# Nanobody variants against an RNA 2',3'-cyclic phosphodiesterase

Target, an Oscillospiraceae RNA 2',3'-cyclic phosphodiesterase, possibly one domain of it: MRLFVALQLPNPVRASLLAAICRMKELGRGNFTRPENLHVTLIFIGETENEEAARQALSLVQGEAFPLSISGLGTFGDLYWAGVEPSPALLNLQRQVAQSFQAAGFQLEHRPYRPHLTLCRQFRPYGVFQADRIAVHPPTCFIERISLMESLRQDGRLRYREVAGQHLT

Starting nanobody, numbered sequentially rather than by an antibody scheme: QVQLVESGGGLVQAGGSLRLSCAASGISLSELNMAWYRQDPGKQRALVARIYSSGSINYDDSVKGRFTISRDNAKNTVHLQMNSLKPEDTAVYYCNAELKEFGLEYWGQGTQVTVSS

In silico complex, binder last:
Amino acid sequence: MRLFVALQLPNPVRASLLAAICRMKELGRGNFTRPENLHVTLIFIGETENEEAARQALSLVQGEAFPLSISGLGTFGDLYWAGVEPSPALLNLQRQVAQSFQAAGFQLEHRPYRPHLTLCRQFRPYGVFQADRIAVHPPTCFIERISLMESLRQDGRLRYREVAGQHLT
Amino acid sequence: QVQLVESGGGLVQAGGSLRLSCAASGISLSELNMAWYRQDPGKQRALVARIYSSGSINYDDSVKGRFTISRDNAKNTVHLQMNSLKPEDTAVYYCNAELKEFGLEYWGQGTQVTVSS
């Protein structure tokens, strides 16, 4: 099964991001993230048979709840993402999650963490497109939970399923 | 529009060499993990060689010492130098680019390599 650890978003944030996605759909085509799939990844685990070890590693995280700020539209290739503020609280949480899963024997890629929220893959604008004209400024939200997520392909569609959650204090 | 285009395949006698090239457009390769895969008829694509953005390299055991993967970020290309070719190296070779933390994956069209005995 393909696993990752992520922050899921409250409805007001999802609604604001969906408005940005709808604006992009007017300006081009692409593989737009479904509202239920909007998330901020903390670590990517990948293909594994060790679901129980992953559940245990998640349960050992003792992170603090914190405010999450999202703004702006960034790009890499034809991928477009909403910017996520790399606050000290977010970075500390990500480090704790990575350390817990490494201690459980998961092999994680060693890269600087770049928090982001994918809005669209393979975006192809119909005409001239200026990313800075897409308003991306959802309300700040308070993160109190992290989720172990499974990535599935169902009928050719990408679907994310929560396997387990861990409360932050 | 992101595109990966392979070149350099063809027919070669056993013991010979080929150099495969993969040129990327619409995206910078510098942050991507690049790889070459092969596909035999009726089988899934199998990893041949990977070069991480860090510079680390991984080879399938069957090609170690014979194949060399390299990247040229300034030219936005990745290469597979294939030496001491054997008939069992005959396959379609695909360029792959990925950045898993962003959910990115791209494939080229494939290039045929045929090694005659």

All structures and outcomes here were computed, and none reflects a measured affinity.

## Ile27Gln/Tyr52Ala

Ile27Gln/Tyr52Ala ranked lower than the starting nanobody, which remained the baseline. In CDR1, Ile27 had rested against target Phe76 and Gly77; glutamine kept the Phe76 contact and hydrogen-bonded to the Gly77 backbone. In CDR2, Tyr52 had only grazed target Glu109, and alanine made no stable contact. Binder Asn33 also lost its hydrogen bonds to target Glu109 and Arg111, and binder Val2 left Gly77. These indirect losses may have outweighed the new bond.

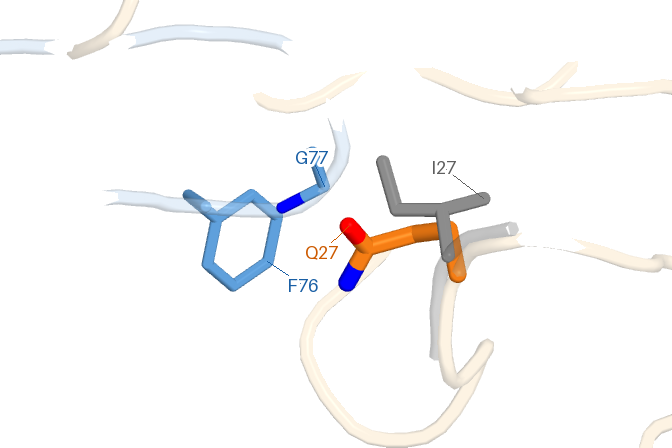
Ile27Gln beside target Phe76 and Gly77, with the old side chain in gray, the new one in orange and target residues in blue. Here and below, any dashes link polar atoms that lie close in one sampled model; the text goes by what most predictions agree on, which may be fewer bonds.

## Ser53Phe/Glu101Gln/Phe102Tyr

Ser53Phe/Glu101Gln/Phe102Tyr was predicted to boost binding and became the baseline. In CDR2, Phe53 replaced a hydrogen bond to target Arg111 with packing against it. In CDR3, Glu101 had formed salt bridges with target Arg111 and Arg114, whereas Gln101 lay against Tyr113 and Arg114 and hydrogen-bonded to the Pro112 and Arg114 backbone. Phe102 had contacted target Leu79, Trp81, Arg114 and His116; Tyr102 kept Trp81 and His116 and reached Phe76. A close fit to the arginine-bearing loop may have mattered more than pairing its charges, though no substitution was tested alone.

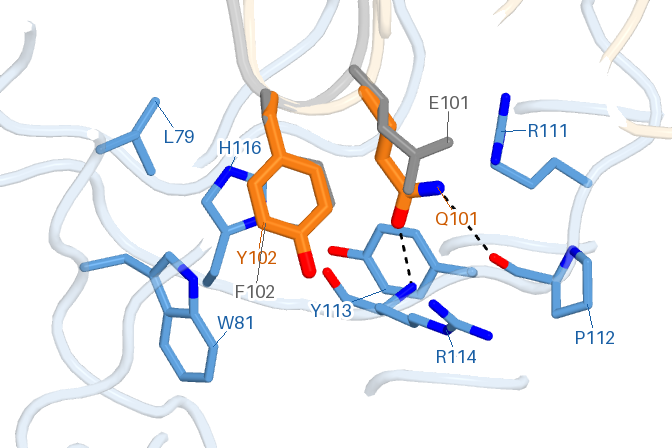
Phe102Tyr and Glu101Gln with target Leu79, Trp81, Arg111, Pro112, Tyr113, Arg114 and His116.

## Leu99Asn/Lys100Arg

The CDR3 pair Leu99Asn/Lys100Arg scored above the baseline and was carried forward. Leu99 had touched target Phe76 and Arg111, while the polar Asn99 touched only Phe76. Arg100 lay against target Phe44, as lysine had. Arginine's flat guanidinium group can suit an aromatic neighbour, but these contacts did not clearly explain the gain.

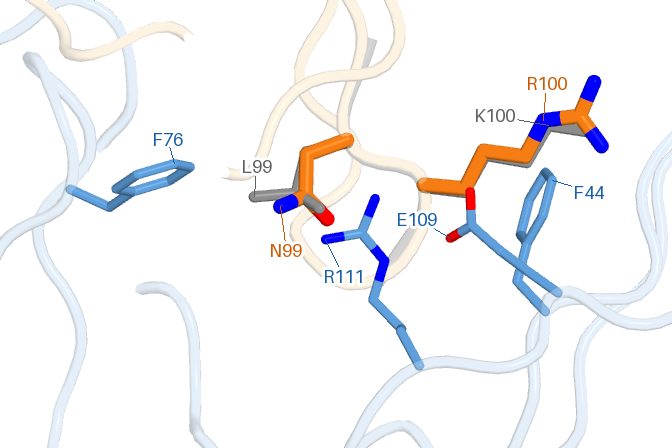
Leu99Asn and Lys100Arg near target Phe44, Phe76, Glu109 and Arg111.

## Arg100Ser/Tyr102Ile

Arg100Ser/Tyr102Ile was a poorer predicted binder and was dropped. Ser100 still touched target Phe44. In the baseline model, Tyr102 spanned target Phe76, Leu79, Trp81 and His116, with a backbone hydrogen bond to Arg121; isoleucine retained only His116. Binder Asn99 shifted from target Phe76 to Arg111, and binder Gln101 lost its Pro112 bond and its packing with Arg114. A branched aliphatic side chain was probably a poor substitute for the ring.

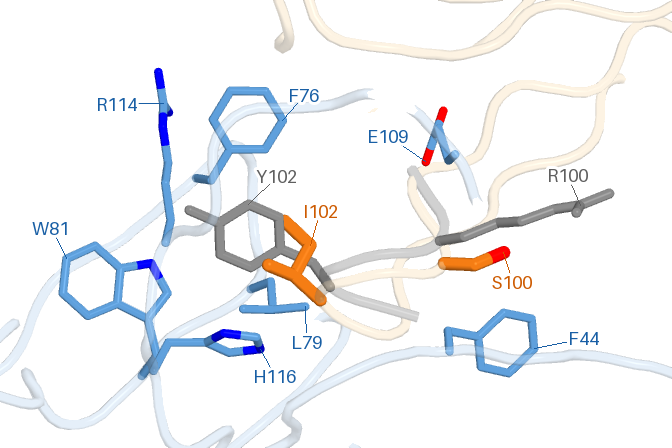
Tyr102Ile and Arg100Ser with target Phe44, Phe76, Leu79, Trp81 and His116.

## Tyr52Asn/Phe53Lys

Tyr52Asn/Phe53Lys ranked far lower, leaving the baseline unchanged. In CDR2, Tyr52 had brushed target Glu109, and Phe53 had rested against Glu109 and Arg111. The variant could not be placed reliably on the target, so its contacts were unknown. Lysine near target Arg111 might have been repelled, but that was an inference from charge alone.

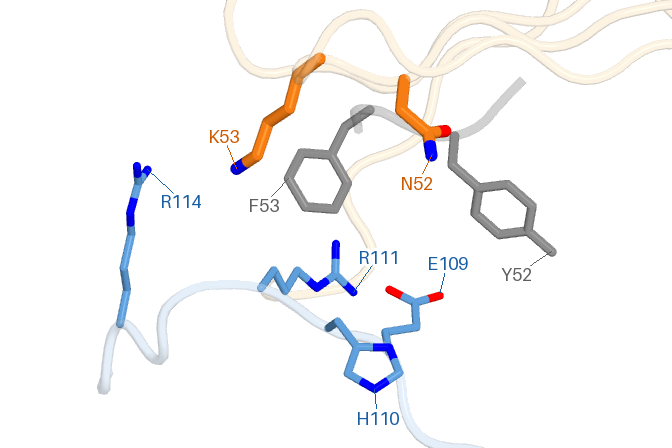
Phe53Lys and Tyr52Asn with target Glu109, His110, Arg111 and Arg114.

## Gly103Asp/Leu104Ile

With Gly103Asp/Leu104Ile, the nanobody became a better predicted binder, and both CDR3 substitutions joined the baseline. Gly103 had offered only a backbone hydrogen bond to target Arg121. Aspartate kept it and added salt bridges to Arg2 and Arg121, both on target strands. Ile104 preserved leucine's contact with target Phe76 but not with Leu79. Placing a carboxylate by these arginines was the likelier source of the gain, although it was not isolated.

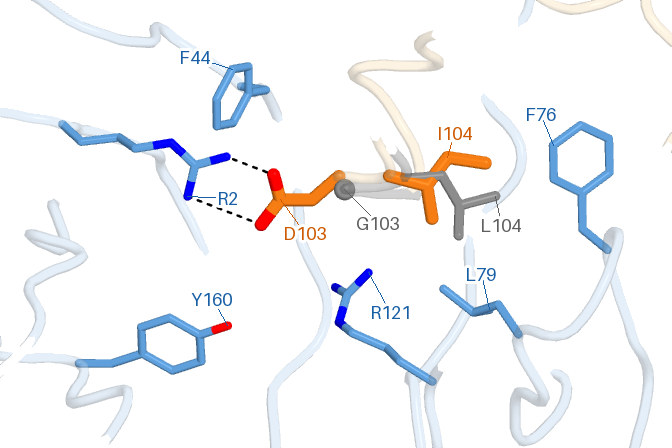
Leu104Ile and Gly103Asp with target Arg2, Phe76, Leu79 and Arg121.

## Glu31Tyr/Asn99Gln

Glu31Tyr/Asn99Gln was predicted to diminish binding and was not kept. In CDR1, Tyr31 preserved glutamate's contact with target Phe76 and its backbone bond to Arg111, but could not form the salt bridge to Arg114. The longer Gln99 reached target Arg111 as well as Phe76, while binder Gln101 lost contact with Arg111. Either the missing charge pair or that rearrangement could have been responsible.

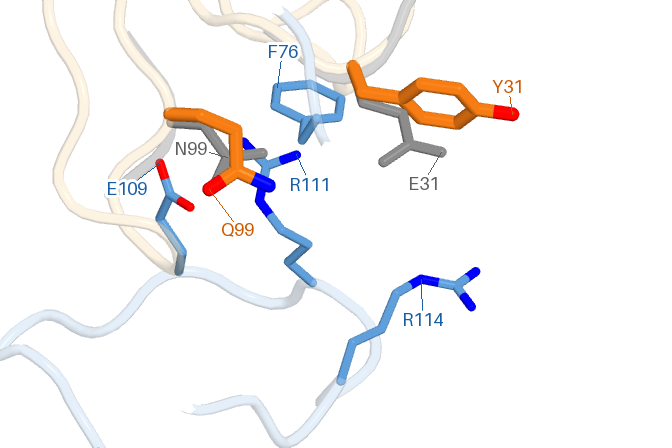
Glu31Tyr and Asn99Gln near target Phe76, Arg111 and Arg114.

## Phe53Asn/Tyr102Val

Phe53Asn/Tyr102Val scored far below the baseline and was discarded. Asn53 stayed against target Arg111 and added a hydrogen bond to it. Val102 kept target Phe76, His116 and the backbone bond to Arg121, but no longer reached Leu79 or Trp81. Binder Asn99 also left target Phe76. Valine probably covered too little of this hydrophobic patch, though removing the Phe53 ring may have contributed.

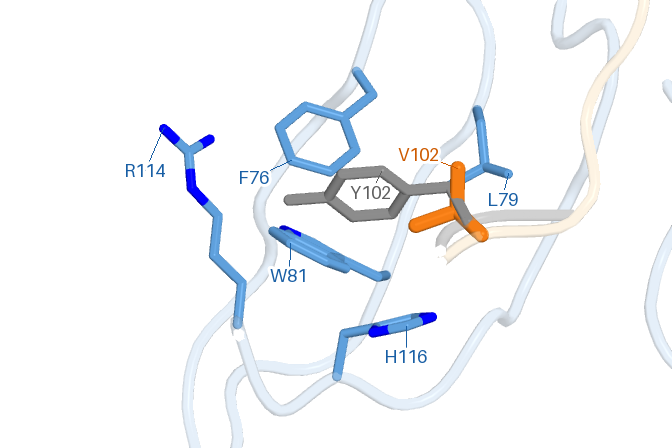
Tyr102Val with target Phe76, Leu79, Trp81, Arg114 and His116.

## Phe53Glu/Gln101Glu/Tyr102Phe

Phe53Glu/Gln101Glu/Tyr102Phe was a much poorer predicted binder, so the baseline stood. Glu53 formed a salt bridge with target Arg111 and Glu101 with Arg114, but position 101 lost its Tyr113 contact and its bonds to the Pro112 and Arg114 backbone. Phe102 retained all of tyrosine's contacts and added target Arg114. Binder Glu31 and Asn33 lost hydrogen bonds to target Arg111 and Glu109, respectively. Unlike glutamine, a charged glutamate cannot donate a side-chain hydrogen bond, and the new salt bridges apparently failed to compensate.

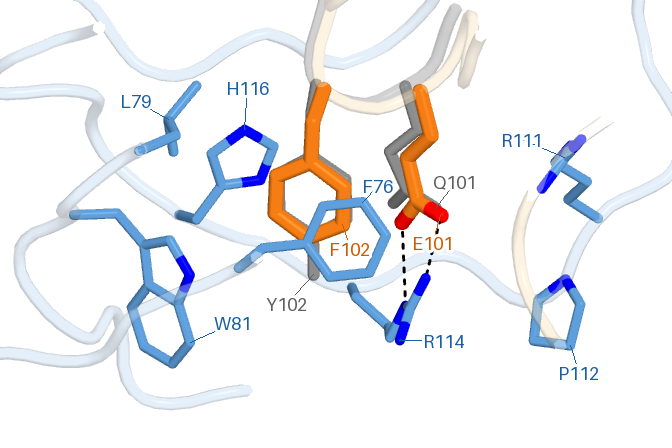
Tyr102Phe and Gln101Glu with target Phe76, Trp81, Arg111, Pro112, Arg114 and His116.

## Gln101Val/Tyr102Ala

Gln101Val/Tyr102Ala ranked far lower and was set aside. Val101 lost the hydrogen bonds to the target loop and only skimmed Thr41, Phe44, Glu109 and Arg111. Ala102 made marginal contact with target Leu79, His116 and Arg121. Binder Asp103 gained a hydrogen bond to target Tyr160, but binder Glu31 and Asn99 both left Phe76. Shrinking these adjacent CDR3 residues seemed to loosen the centre of the interface.

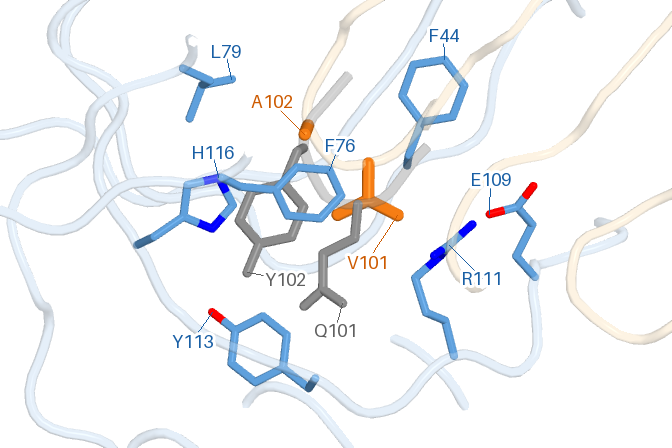
Gln101Val and Tyr102Ala with target Phe44, Leu79, Glu109, Arg111 and His116.

## Gly26Ile/Tyr102Arg

Gly26Ile/Tyr102Arg scored below the baseline and went no further. CDR1 position 26 remained peripheral, just brushing target Gly77. Arg102 contacted target Trp81 and His116 and bonded to His116 through its backbone, but lost Phe76, Leu79 and the Arg121 bond. It also lay near target Arg114, while binder Arg100 approached target Arg2, so charge repulsion was a plausible cost. Binder Glu31 and Asn99 left target Phe76, although binder Asn33 and Asn99 gained contacts with Arg111.

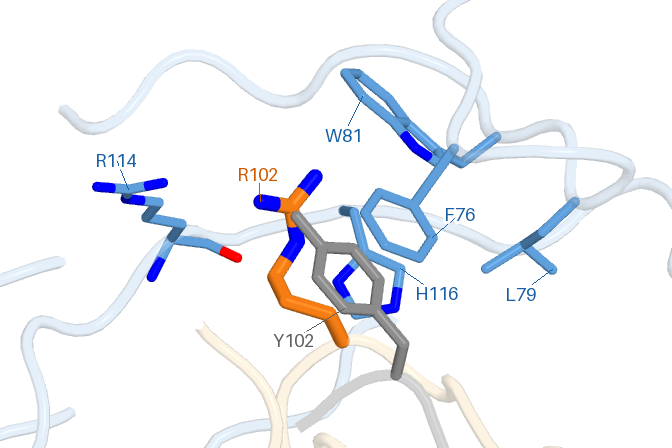
Tyr102Arg with target Phe76, Leu79, Trp81, Arg114 and His116.

## Gly26Phe/Asn99Leu/Asp103Gly

Gly26Phe/Asn99Leu/Asp103Gly was predicted to diminish binding sharply and was not adopted. Phe26, like glycine, hardly met the target. Leu99 regained target Arg111 while binder Gln101 lost it, echoing the glutamine substitution at 99. Gly103 kept the backbone bond to target Arg121 but gave up the salt bridges to Arg2 and Arg121. This supported a role for the aspartate without separating it from the other substitutions.

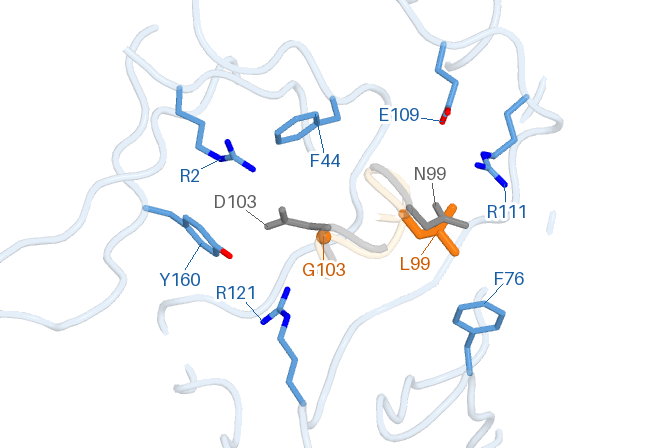
Asn99Leu and Asp103Gly with target Arg2, Phe76, Arg111 and Arg121.

## Ile27Gln/Gln101Glu/Asp103Tyr

Ile27Gln/Gln101Glu/Asp103Tyr fell far below the baseline in score and was dropped. Gln27 again touched target Phe76 and bonded to the Gly77 backbone. Glu101 formed salt bridges with target Arg111 and Arg114 and kept the bond to the Arg114 backbone, but lost Pro112 and Tyr113. Tyr103 leaned against target Phe44 instead of pairing with Arg2 and Arg121. Acidic charge appeared more useful at binder position 103 than at 101.

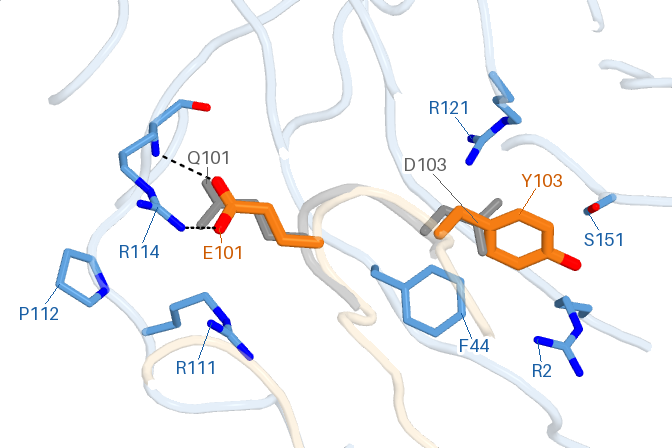
Gln101Glu and Asp103Tyr with target Arg2, Phe44, Arg111, Pro112, Arg114 and Arg121.

## Ile27Tyr/Leu32Ile

The CDR1 pair Ile27Tyr/Leu32Ile ranked much lower and was not retained. Tyr27 lost isoleucine's contact with target Phe76 and only grazed Gly77, suggesting that the ring fitted this spot poorly. Ile32 touched Phe76 as leucine had, and binder Phe53 gained target Pro112. These modest changes did not fully explain so large a drop.

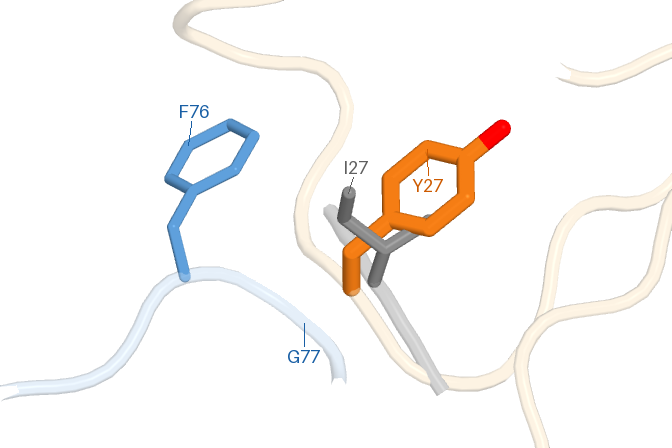
Ile27Tyr beside target Phe76 and Gly77.

## Gln101Asn/Ile104Pro

Gln101Asn/Ile104Pro was a far poorer predicted binder, and the baseline was kept. No dependable binding arrangement emerged for comparison. The shorter asparagine may have missed the target Pro112 and Arg114 backbone that glutamine reached. Proline, replacing an isoleucine that met target Phe76, may also have distorted CDR3 by restricting its backbone.

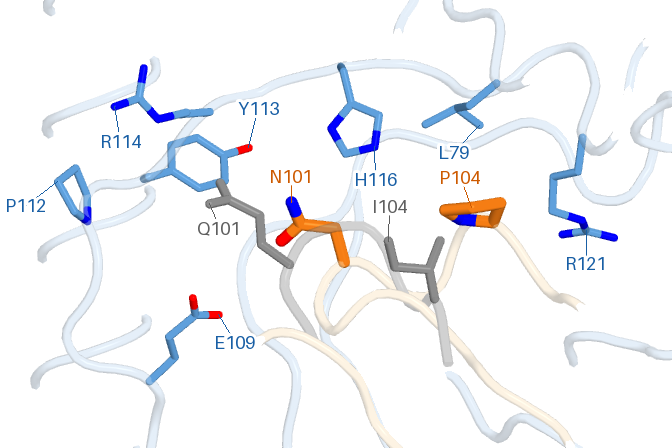
Gln101Asn and Ile104Pro with target Leu79, Pro112, Tyr113, Arg114 and Arg121.

## Gln101Val/Tyr102Asn

Gln101Val/Tyr102Asn scored well below the baseline and was discarded. Of glutamine's contacts, Val101 kept only target Arg111. Asn102 made faint contact with target Leu79 and His116, and binder Glu31 and Asn99 again left Phe76. A small polar residue at 102 seemed no more able than alanine to cover the hydrophobic patch, though both were tested alongside Val101.

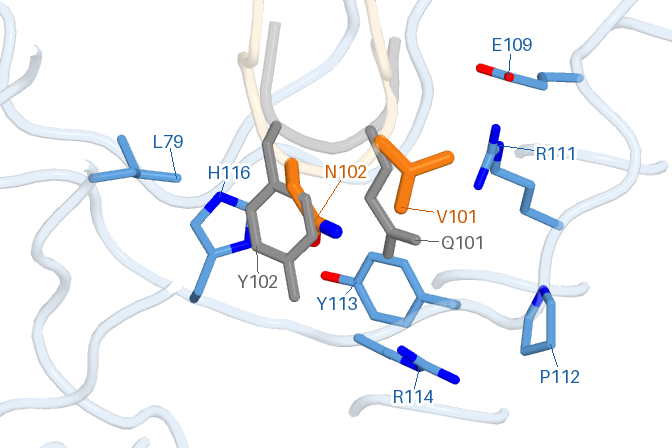
Tyr102Asn and Gln101Val with target Leu79, Arg111, Pro112, Tyr113, Arg114 and His116.

## Phe53Trp/Tyr102Lys

Phe53Trp/Tyr102Lys was predicted to diminish binding greatly and was not carried forward. Trp53 kept target Arg111 and extended to Pro112. Lys102 retained target Phe76, Leu79, His116 and the backbone bond to Arg121, but lost Trp81. Binder Asn99 left target Phe76, and binder Gln101 no longer lay against Arg114. A flexible cation was probably ill suited to this arginine-flanked patch, and tryptophan's own effect remained unresolved.

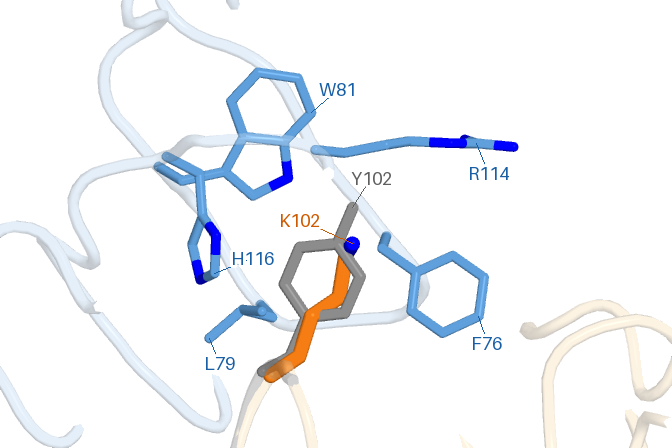
Tyr102Lys with target Phe76, Leu79, Trp81, Arg114 and His116.

## Glu31Gly/Arg100Gln/Gln101Arg

Glu31Gly/Arg100Gln/Gln101Arg ranked far lower than the baseline, which stayed in place. Gly31 kept only its backbone bond to target Arg111, losing Phe76 and the Arg114 salt bridge. Gln100 touched target Phe44 but lacked the Glu109 contact and the bond to the Ile45 backbone that Arg100 made in this baseline. Arg101 still bonded to the target Pro112 backbone, yet sat close to Arg111 and Arg114. Removing an acid while adding a base by this loop probably worsened the electrostatics.

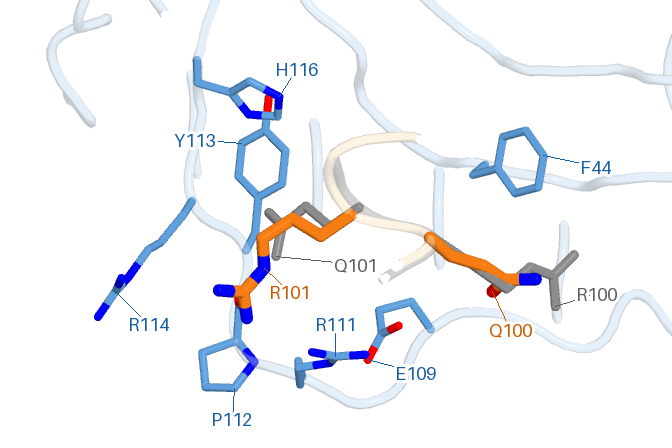
Gln101Arg and Arg100Gln with target Phe44, Glu109, Arg111, Pro112 and Arg114.

## Ser53Phe/Leu99Asn/Lys100Arg/Glu101Gln/Phe102Tyr/Gly103Asp/Leu104Ile

The best design overall combined these substitutions. It ranked far higher than the starting nanobody, and its interface was predicted with confidence.

Final nanobody: QVQLVESGGGLVQAGGSLRLSCAASGISLSELNMAWYRQDPGKQRALVARIYFSGSINYDDSVKGRFTISRDNAKNTVHLQMNSLKPEDTAVYYCNAENRQYDIEYWGQGTQVTVSS

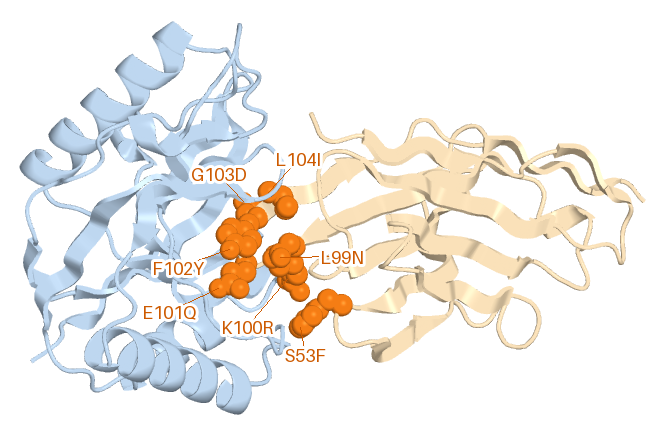
The whole final complex, with the target in pale blue, the binder in pale orange and side chains that differ from the start as orange spheres.

## What the predictions favored

CDR3 carried most of the modelled interface, although every variant combined substitutions, so single-position preferences remained inferences. The predictions favored an aromatic ring at binder position 102, tyrosine in the best design, spanning target Phe76, Leu79, Trp81 and His116. They favored glutamine at 101, bonding to the target Pro112 and Arg114 backbone, and aspartate at 103, pairing with target Arg2 and Arg121. Binder Arg100 suited the surface formed by target Phe44, Ile45 and Glu109.

Around that core, binder Ile27, Glu31, Leu32, Asn99 and Ile104 gathered about target Phe76, with Glu31 also supplying a salt bridge to Arg114. Binder Phe53 rested against target Arg111, and binder Asn33 bonded to Glu109. Bulk at binder position 26 added no useful contact.

The predictions disfavored variants with small, aliphatic or basic residues at 102, a shorter or charged residue at 101, or no acid at 31 or 103. Despite the target's many arginines, added negative charge was not uniformly rewarded: the favored pattern was an acid facing target Arg2 and Arg121, another by Arg114, and neutral, closely fitting side chains at binder positions 53 and 101.